User: The target is a CO dehydrogenase flavoprotein C-terminal domain-containing protein from Streptomycetaceae.

Target sequence: MDQDAVMRAKVLLLGANRRVVRGPRGLSAYRVLTGVNPEVYGSKLVKVLVEAGRSPRVAELPQARVALLEEAVAVARGLSPANPYRARMLALAVAALDEEQGASETS

Starting antibody Fv, with the heavy (HC) and light (LC) chains each numbered sequentially: VH: EVQLVQSGAEVKKPGASVKVSCKASGYSFTGGFIYWVRQAPGQGLEWIGEIFILTLTTNFNEKFKSRATLTVDTSTSTAYLELSSLRSEDTAVYYCARFVTMKYWGQGTLVTVSS VL: DIQMTQSPSSLSASVGDRVTITCKASQNIYTLLAWFQQKPGKAPKGLIYSASTLQSGVPSRFSGSGSGTDFTLTISSLQPEDFATYYCQQFWLFPFTFGQGTKVEIK

Predicted starting complex, target first:
Amino acid sequence: MDQDAVMRAKVLLLGANRRVVRGPRGLSAYRVLTGVNPEVYGSKLVKVLVEAGRSPRVAELPQARVALLEEAVAVARGLSPANPYRARMLALAVAALDEEQGASETS
Amino acid sequence: EVQLVQSGAEVKKPGASVKVSCKASGYSFTGGFIYWVRQAPGQGLEWIGEIFILTLTTNFNEKFKSRATLTVDTSTSTAYLELSSLRSEDTAVYYCARFVTMKYWGQGTLVTVSS
Amino acid sequence: DIQMTQSPSSLSASVGDRVTITCKASQNIYTLLAWFQQKPGKAPKGLIYSASTLQSGVPSRFSGSGSGTDFTLTISSLQPEDFATYYCQQFWLFPFTFGQGTKVEIK
Repeated sequence: MDQDAVMRAKVLLLGANRRVVRGPRGLSAYRVLTGVNPEVYGSKLVKVLVEAGRSPRVAELPQARVALLEEAVAVARGLSPANPYRARMLALAVAALDEEQGASETS
Repeated sequence: EVQLVQSGAEVKKPGASVKVSCKASGYSFTGGFIYWVRQAPGQGLEWIGEIFILTLTTNFNEKFKSRATLTVDTSTSTAYLELSSLRSEDTAVYYCARFVTMKYWGQGTLVTVSS
Repeated sequence: DIQMTQSPSSLSASVGDRVTITCKASQNIYTLLAWFQQKPGKAPKGLIYSASTLQSGVPSRFSGSGSGTDFTLTISSLQPEDFATYYCQQFWLFPFTFGQGTKVEIK
């Protein structure tokens, strides 16, 4: 893991002064930080990934939407059973992914 | 349409290895999970493991971890299961499936291990 | 490993019958359970994910319920194409274990 990238991600999150930093900047930071401390950052990464999969930036990119939601599932699976957010985050990510695939089949 | 097409049936002797392929089509093979499941004749389903294509992260049923290898080739959109040190109890139909809910399954690959 | 126990192991029913299959987990799996249908000589097919959410393309006569350790699959009016073996699978913790299956046979 690149320790300079970890420090830059922490500085970005502190500078934003929010519980959850959303959008591309938050997504980038949480990906880096979840790599070293998934129990602290992973639930936030799941939330931001699901939101990114529903954003206007990927509205016409169904494969990008699916990829973001699949990453959300992978992150949620990586959380400890003792993590109080794991069940909700995993259910959220799975539901979002199935909704996305259901929509493509009914077009 | 999403399709998973597996390699053909294999007959192996005990101690050999087998490599089953699973070619995906109808979606982008740049992310997602490929599950591997097997079913012995007349028996239920047994989960072997999974691979997340984006990171190549694998998770295994401990029963298979020492003998199983999961790989992908993104240039051919193909996932592979290799199972070594085969025994007669490894005789089964081997399935690949896509996705966390396993909505899409390959047709299965019969591997017969006989002395 | 989480053990999944289905009841009954088999049942005989007539077209039009209401069929109920149960699945019990050896520990809390929240709602992280899927149901599958398998016909002889065919690969399994996903029916329900996250205990109660119907997969796209699956007829509305199929429904799922439950949370924690006790789960139910219901077919409200059995059709000729529903004679198959049904499996539950948990995806809370590795390994993702299946129930032993419930065979639904024509009476």

Reply: All structures and binding changes here come from computational modelling rather than measurement.

User: LC Y49, in the framework, lies against target V94 and D98. Does Y49->I tend to improve or spoil binding?

Reply: It is predicted to improve it greatly, so this variant becomes the template. Isoleucine keeps both contacts, while LC L32 reaches target A91, LC F91 reaches V94 and LC Q55 hydrogen-bonds to D98. In this setting, the smaller side chain may let its neighbours settle closer.

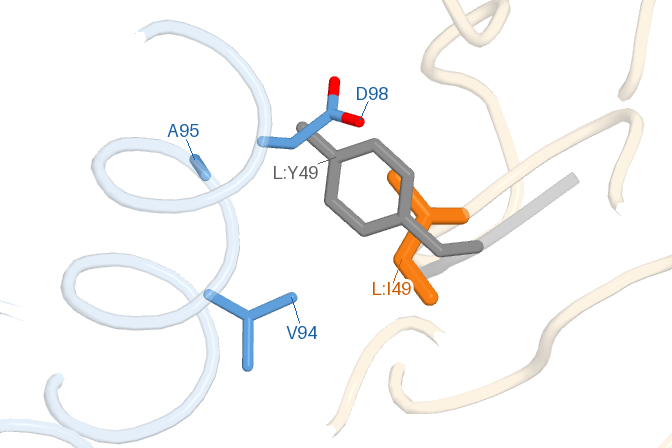
LC Y49->I beside target V94, A95 and D98, with the old side chain gray, the new one orange and the target blue. In every panel, a dashed line is a polar contact in that particular model; only those that persist from model to model count as bonds in the text.

User: LC Y30, in CDR-L1, touches target A87. How does Y30->M compare with the template?

Reply: It probably underperforms by a wide margin. Methionine still touches A87, but HC Y35 loses its hydrogen bond to target R77 and HC V100 leaves V94. The local contact doesn't explain these distant losses.

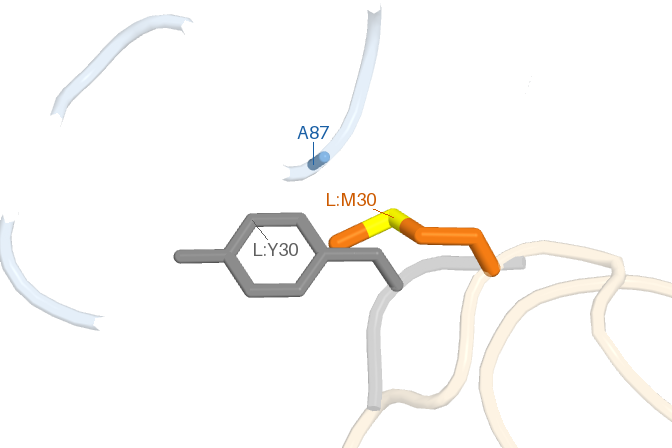
LC Y30->M beside target A87.

User: HC Y27, in CDR-H1, has no lasting target contact. Does Y27->W reduce binding?

Reply: No, predicted binding holds. Tryptophan doesn't engage the target either, so the template keeps tyrosine.

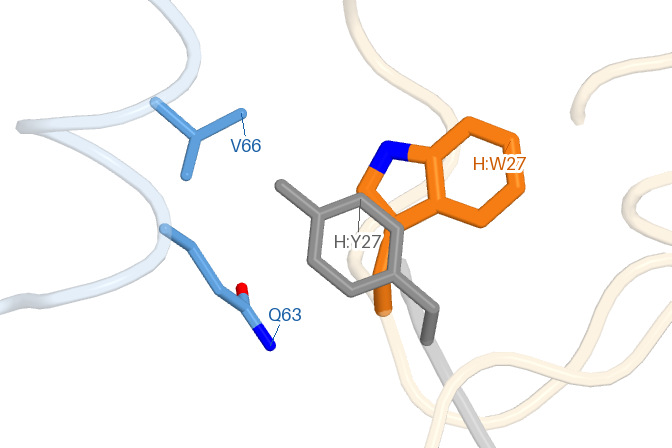
HC Y27->W with target Q63 and V66.

User: LC L32 contacts target L90 and A91, and LC F94, in CDR-L3, contacts R77. Does L32->F + F94->K favour binding or disfavour it?

Reply: The model favours it, and both replacements enter the template. F32 adds target A87, while K94 makes no stable contact. LC W92 trades target P81 for L90, and HC V100 loses V94. The ring's broader cover of a nonpolar patch plausibly helps, though neither replacement is tested alone.

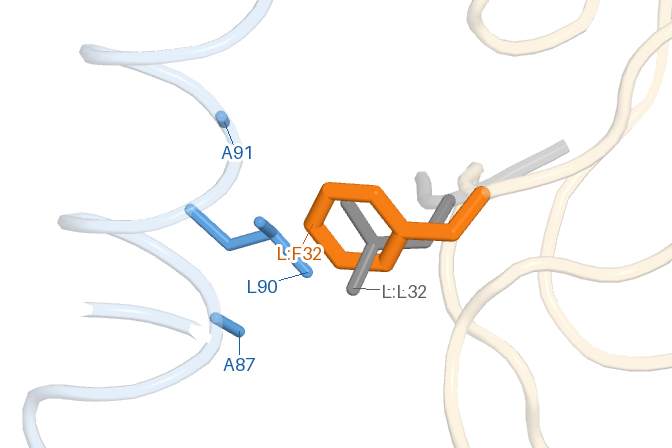
LC L32->F with target A87, L90 and A91.

User: HC S28 touches target Q63, HC G32 grazes E70, HC Y104 hydrogen-bonds to E105, and LC Y30 meets A87. Does HC S28->P + G32->S + Y104->N + LC Y30->W improve or spoil binding?

Reply: It is expected to spoil it, so the template stays. P28 adds target V66, S32 and W30 keep the old contacts, and N104 lets go of E105. That loss may contribute, but the four effects can't be separated.

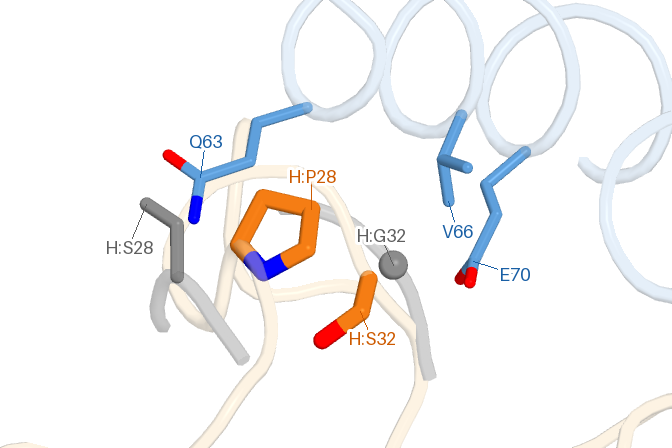
HC S28->P + G32->S with target Q63, V66 and E70.

User: LC I49 now only brushes target V94 and D98. Evaluate I49->W against the template.

Reply: It is predicted to fall far short. Tryptophan contacts target V94, L97 and D98, and HC S28 and V100 gain backbone hydrogen bonds, but LC F32 loses A87. Added contacts don't explain the drop; perhaps the bulky ring fits poorly with this template's other side chains.

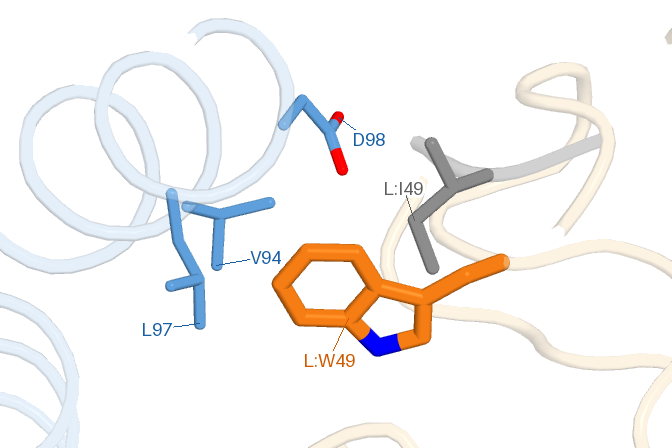
LC I49->W with target V94, L97 and D98.

User: HC G32 grazes target E70, and HC F33 covers V73, A74 and R77. Does G32->P + F33->L reduce binding?

Reply: Yes, sharply in the prediction, and neither is kept. P32 still grazes E70, but L33 holds only A74. HC F52 loses target E70 and LC Y30 loses A87, although LC T53 gains D98. Leucine may cover too little of the helix, and proline may strain the loop.

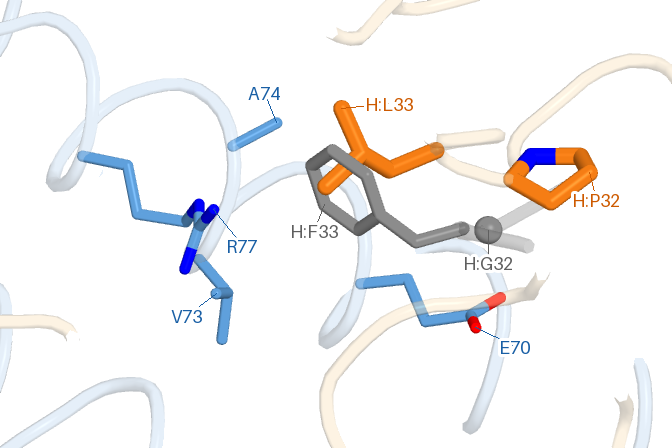
HC G32->P + F33->L with target E70, V73, A74 and R77.

User: HC S28 meets target Q63, HC F99 in CDR-H3 skims Q101, LC I49 skims V94 and D98, and LC F91 rests on V94. Does HC S28->T + F99->L + LC I49->Y + F91->Y favour binding?

Reply: The model disfavours it, leaving the template unchanged. T28 keeps Q63, and Y49 contacts V94 and hydrogen-bonds to D98. However, L99 loses touch, Y91 only brushes L90 and V94, and HC F52 leaves E70. Looser packing may outweigh the new bond.

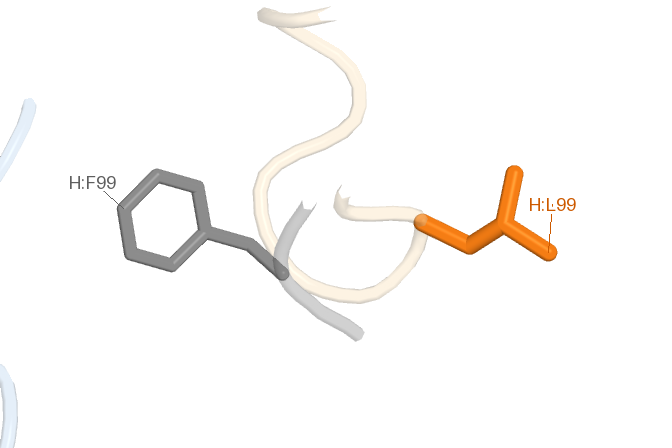
HC F99->L, with the old binder laid onto the new pose and no target residue close enough to draw.

User: In CDR-H2, HC F52 contacts target E70, E71 and A74, while L54 has no steady partner. HC F99 skims Q101, and LC L93 touches P81. Does HC F52->K + L54->R + F99->Y + LC L93->I improve or spoil binding?

Reply: It is predicted to spoil it badly, and the template stands. The model can't place this variant reliably, so contacts offer no explanation.

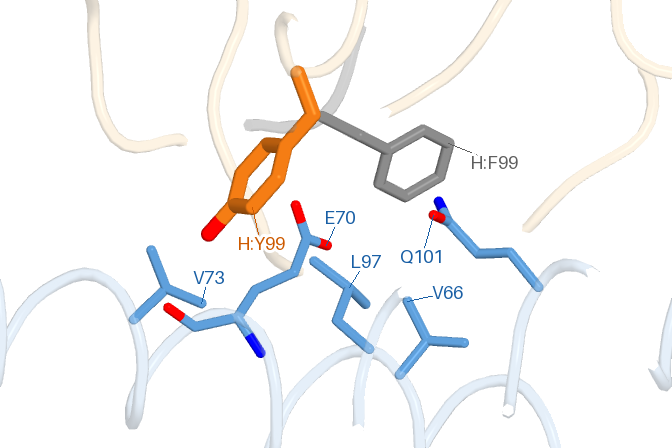
HC F99->Y, laid onto the earlier design's pose, with target V66, E70, V73, L97 and Q101.

User: From those same contacts, how does HC F52->K + F99->N compare with the template?

Reply: It probably does far worse. K52 only grazes target A74, N99 has no lasting contact, and LC K94 now sits near the like-charged target R77. Lysine seems to give up the ring's packing without gaining a salt bridge to the nearby glutamates.

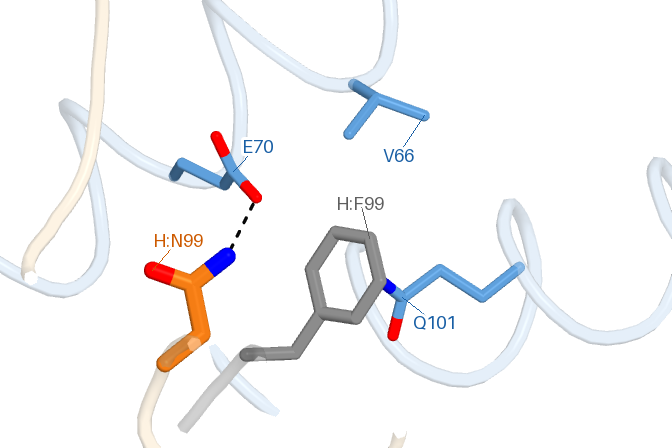
HC F99->N with target V66, E70 and Q101.

User: HC F52 and F99 keep those contacts, LC I49 brushes target V94 and D98, and LC K94 has no steady partner. Does HC F52->R + F99->R + LC I49->W + K94->F reduce binding?

Reply: No, predicted binding increases, and all four enter the template. R52 forms a salt bridge with target E70. R99 bridges D98 and E105, hydrogen-bonds to the D98 backbone and lies along Q101. W49 contacts V94 and A95, and F94 regains R77. HC F33 shifts from target A74 to L97.

Arginine's long reach and broad charged tip plausibly suit these acidic residues, but no single replacement can take the credit. W49 fares badly alone, so its effect appears to depend on context.

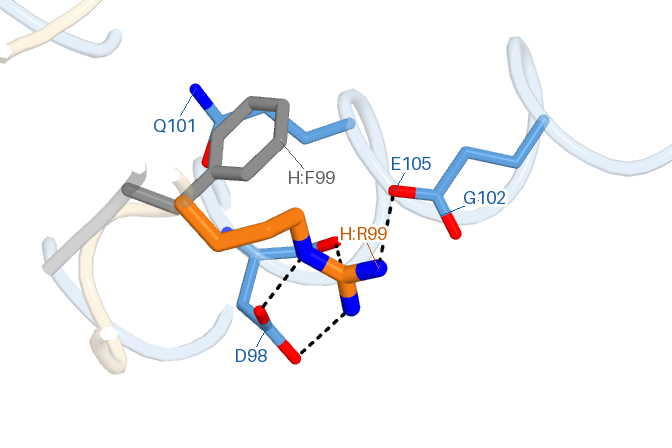
HC F99->R with target D98, Q101, G102 and E105, the old binder laid onto the new pose.

User: HC R99 bridges target D98 and E105. LC F32 covers A87, L90 and A91, LC W49 meets V94 and A95, and LC F96 meets R77. Does HC R99->L + LC F32->L + W49->Y + F96->W favour binding or disfavour it?

Reply: The prediction disfavours it, so none is kept. L99 retains only Q101, L32 drops A87, and W96 hardly reaches R77. Y49 adds a hydrogen bond to D98, which probably can't repay the lost salt bridges and packing.

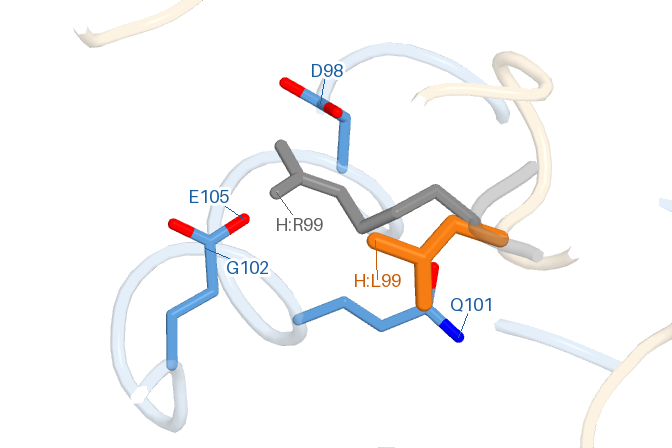
HC R99->L with target D98, Q101, G102 and E105.

User: HC F33 touches target E70, V73 and L97, and HC R99 has its salt bridges. Does F33->W + R99->Y improve or spoil binding?

Reply: It is expected to spoil it, and the template remains. W33 trades L97 for A74 and R77, while Y99 touches only Q101. HC V2 and L54 also lose target contacts. The missing charge at 99 is again a likely cause, though not isolated.

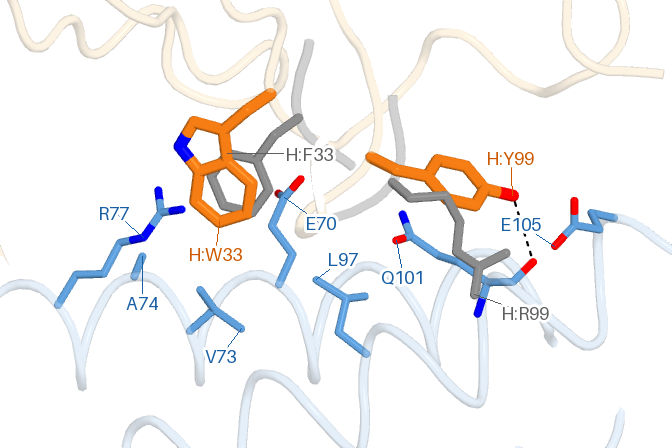
HC F33->W + R99->Y with target E70, V73, A74, R77, L97, Q101 and E105.

User: HC T30 grazes target Q63, and LC Y30 rests on A87. Evaluate HC T30->M + LC Y30->N.

Reply: It probably matches the template, which stays. M30 contacts target P62 and Q63, and HC R52 gains A74, while N30 only skims A87. Gains and losses may cancel, or these positions may matter little here.

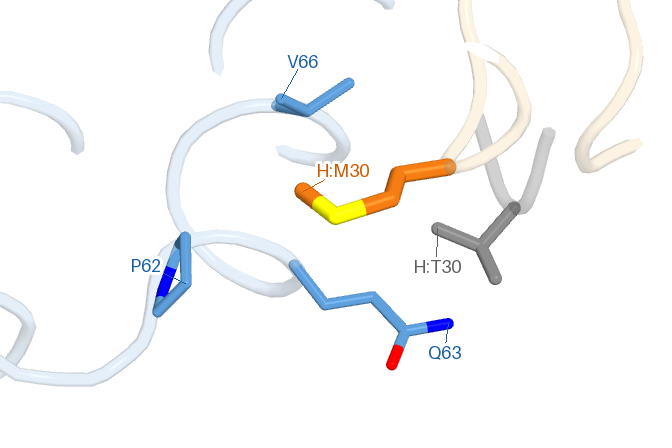
HC T30->M with target P62, Q63 and V66.

User: LC F32 covers target A87, L90 and A91, and LC L93 touches P81. Does F32->W + L93->I reduce binding?

Reply: Yes, the model has it weakening, so neither carries forward. W32 swaps A87 for V94, and I93 keeps P81, but LC W92 loses P81. The larger ring may sit less well on this patch, or isoleucine may disturb its neighbour.

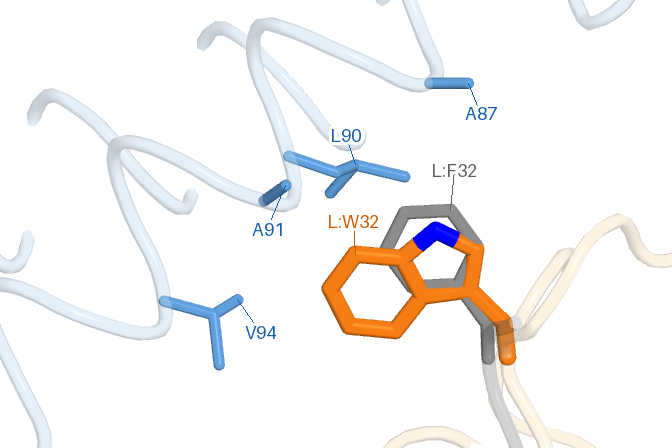
LC F32->W with target A87, L90, A91 and V94.

User: HC Y35 hydrogen-bonds to target R77, LC F94 and F96 lie against it, and HC R52 bridges E70. Does HC Y35->E + R52->D + LC F94->L + F96->I favour binding?

Reply: It is strongly disfavoured in the model and isn't kept. E35 forms a salt bridge with R77 and L94 still touches it, but I96 hardly does. D52 lands near the like-charged target E71, the pose shifts, and HC G32 loses its backbone hydrogen bond to E70. Charge repulsion and the lost rings plausibly both contribute.

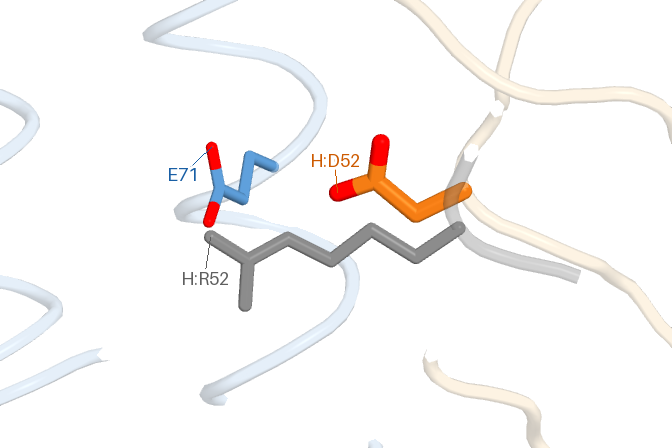
HC R52->D with target E71, the old binder laid onto the new pose.

User: HC Y104 lies against target E105 and hydrogen-bonds to it. Does Y104->F improve or spoil binding?

Reply: Neither, by the prediction, so tyrosine stays. Phenylalanine lacks the hydroxyl and only brushes E105. That bond seems dispensable, perhaps because HC R99 also engages E105.

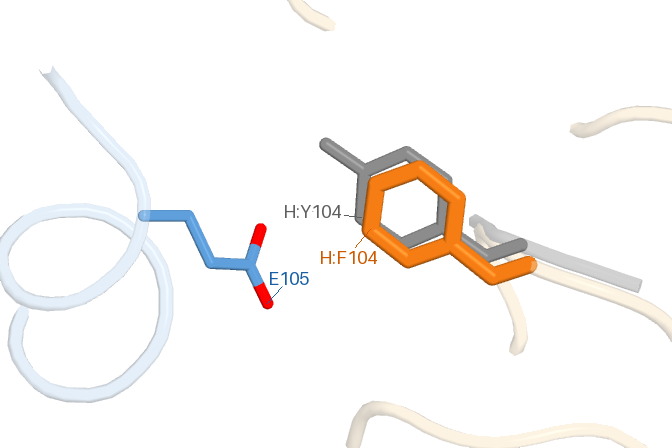
HC Y104->F beside target E105.

User: Which design comes out best, and what does this target want?

Reply: The best carries HC F52->R + F99->R + LC L32->F + Y49->W relative to the start, and is predicted to bind far better, with a confidently modelled interface.

Its sequence: VH: EVQLVQSGAEVKKPGASVKVSCKASGYSFTGGFIYWVRQAPGQGLEWIGEIRILTLTTNFNEKFKSRATLTVDTSTSTAYLELSSLRSEDTAVYYCARRVTMKYWGQGTLVTVSS VL: DIQMTQSPSSLSASVGDRVTITCKASQNIYTFLAWFQQKPGKAPKGLIWSASTLQSGVPSRFSGSGSGTDFTLTISSLQPEDFATYYCQQFWLFPFTFGQGTKVEIK

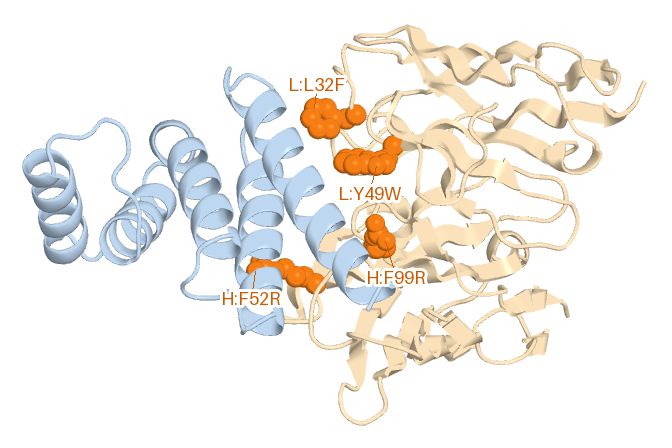
The whole final complex, with the target pale blue, the binder pale orange and the side chains that differ from the start as orange spheres.

The predictions favour arginines facing the target's acidic helical residues: HC R52 at E70, and HC R99 at D98 and E105, although these arrive together with other replacements. Target R77 is met by the acidic HC E50, the hydroxyl of HC Y35 and the rings of LC F94 and F96.

The nonpolar surfaces appear to suit well-fitted hydrophobic side chains: HC F33 on target V73 and L97, LC F32 and W92 around A87 and L90, and LC 49 on V94, where the choice of isoleucine or tryptophan depends on the rest of the binder. HC 27 and 104 tolerate the aromatic swaps tried.

The predictions argue against methionine at LC 30 and, from combined replacements, against lysine or aspartate at HC 52, removing the charge of HC R99, or resizing the rings at HC 33 and LC 32. Extra contacts alone don't assure better predicted binding.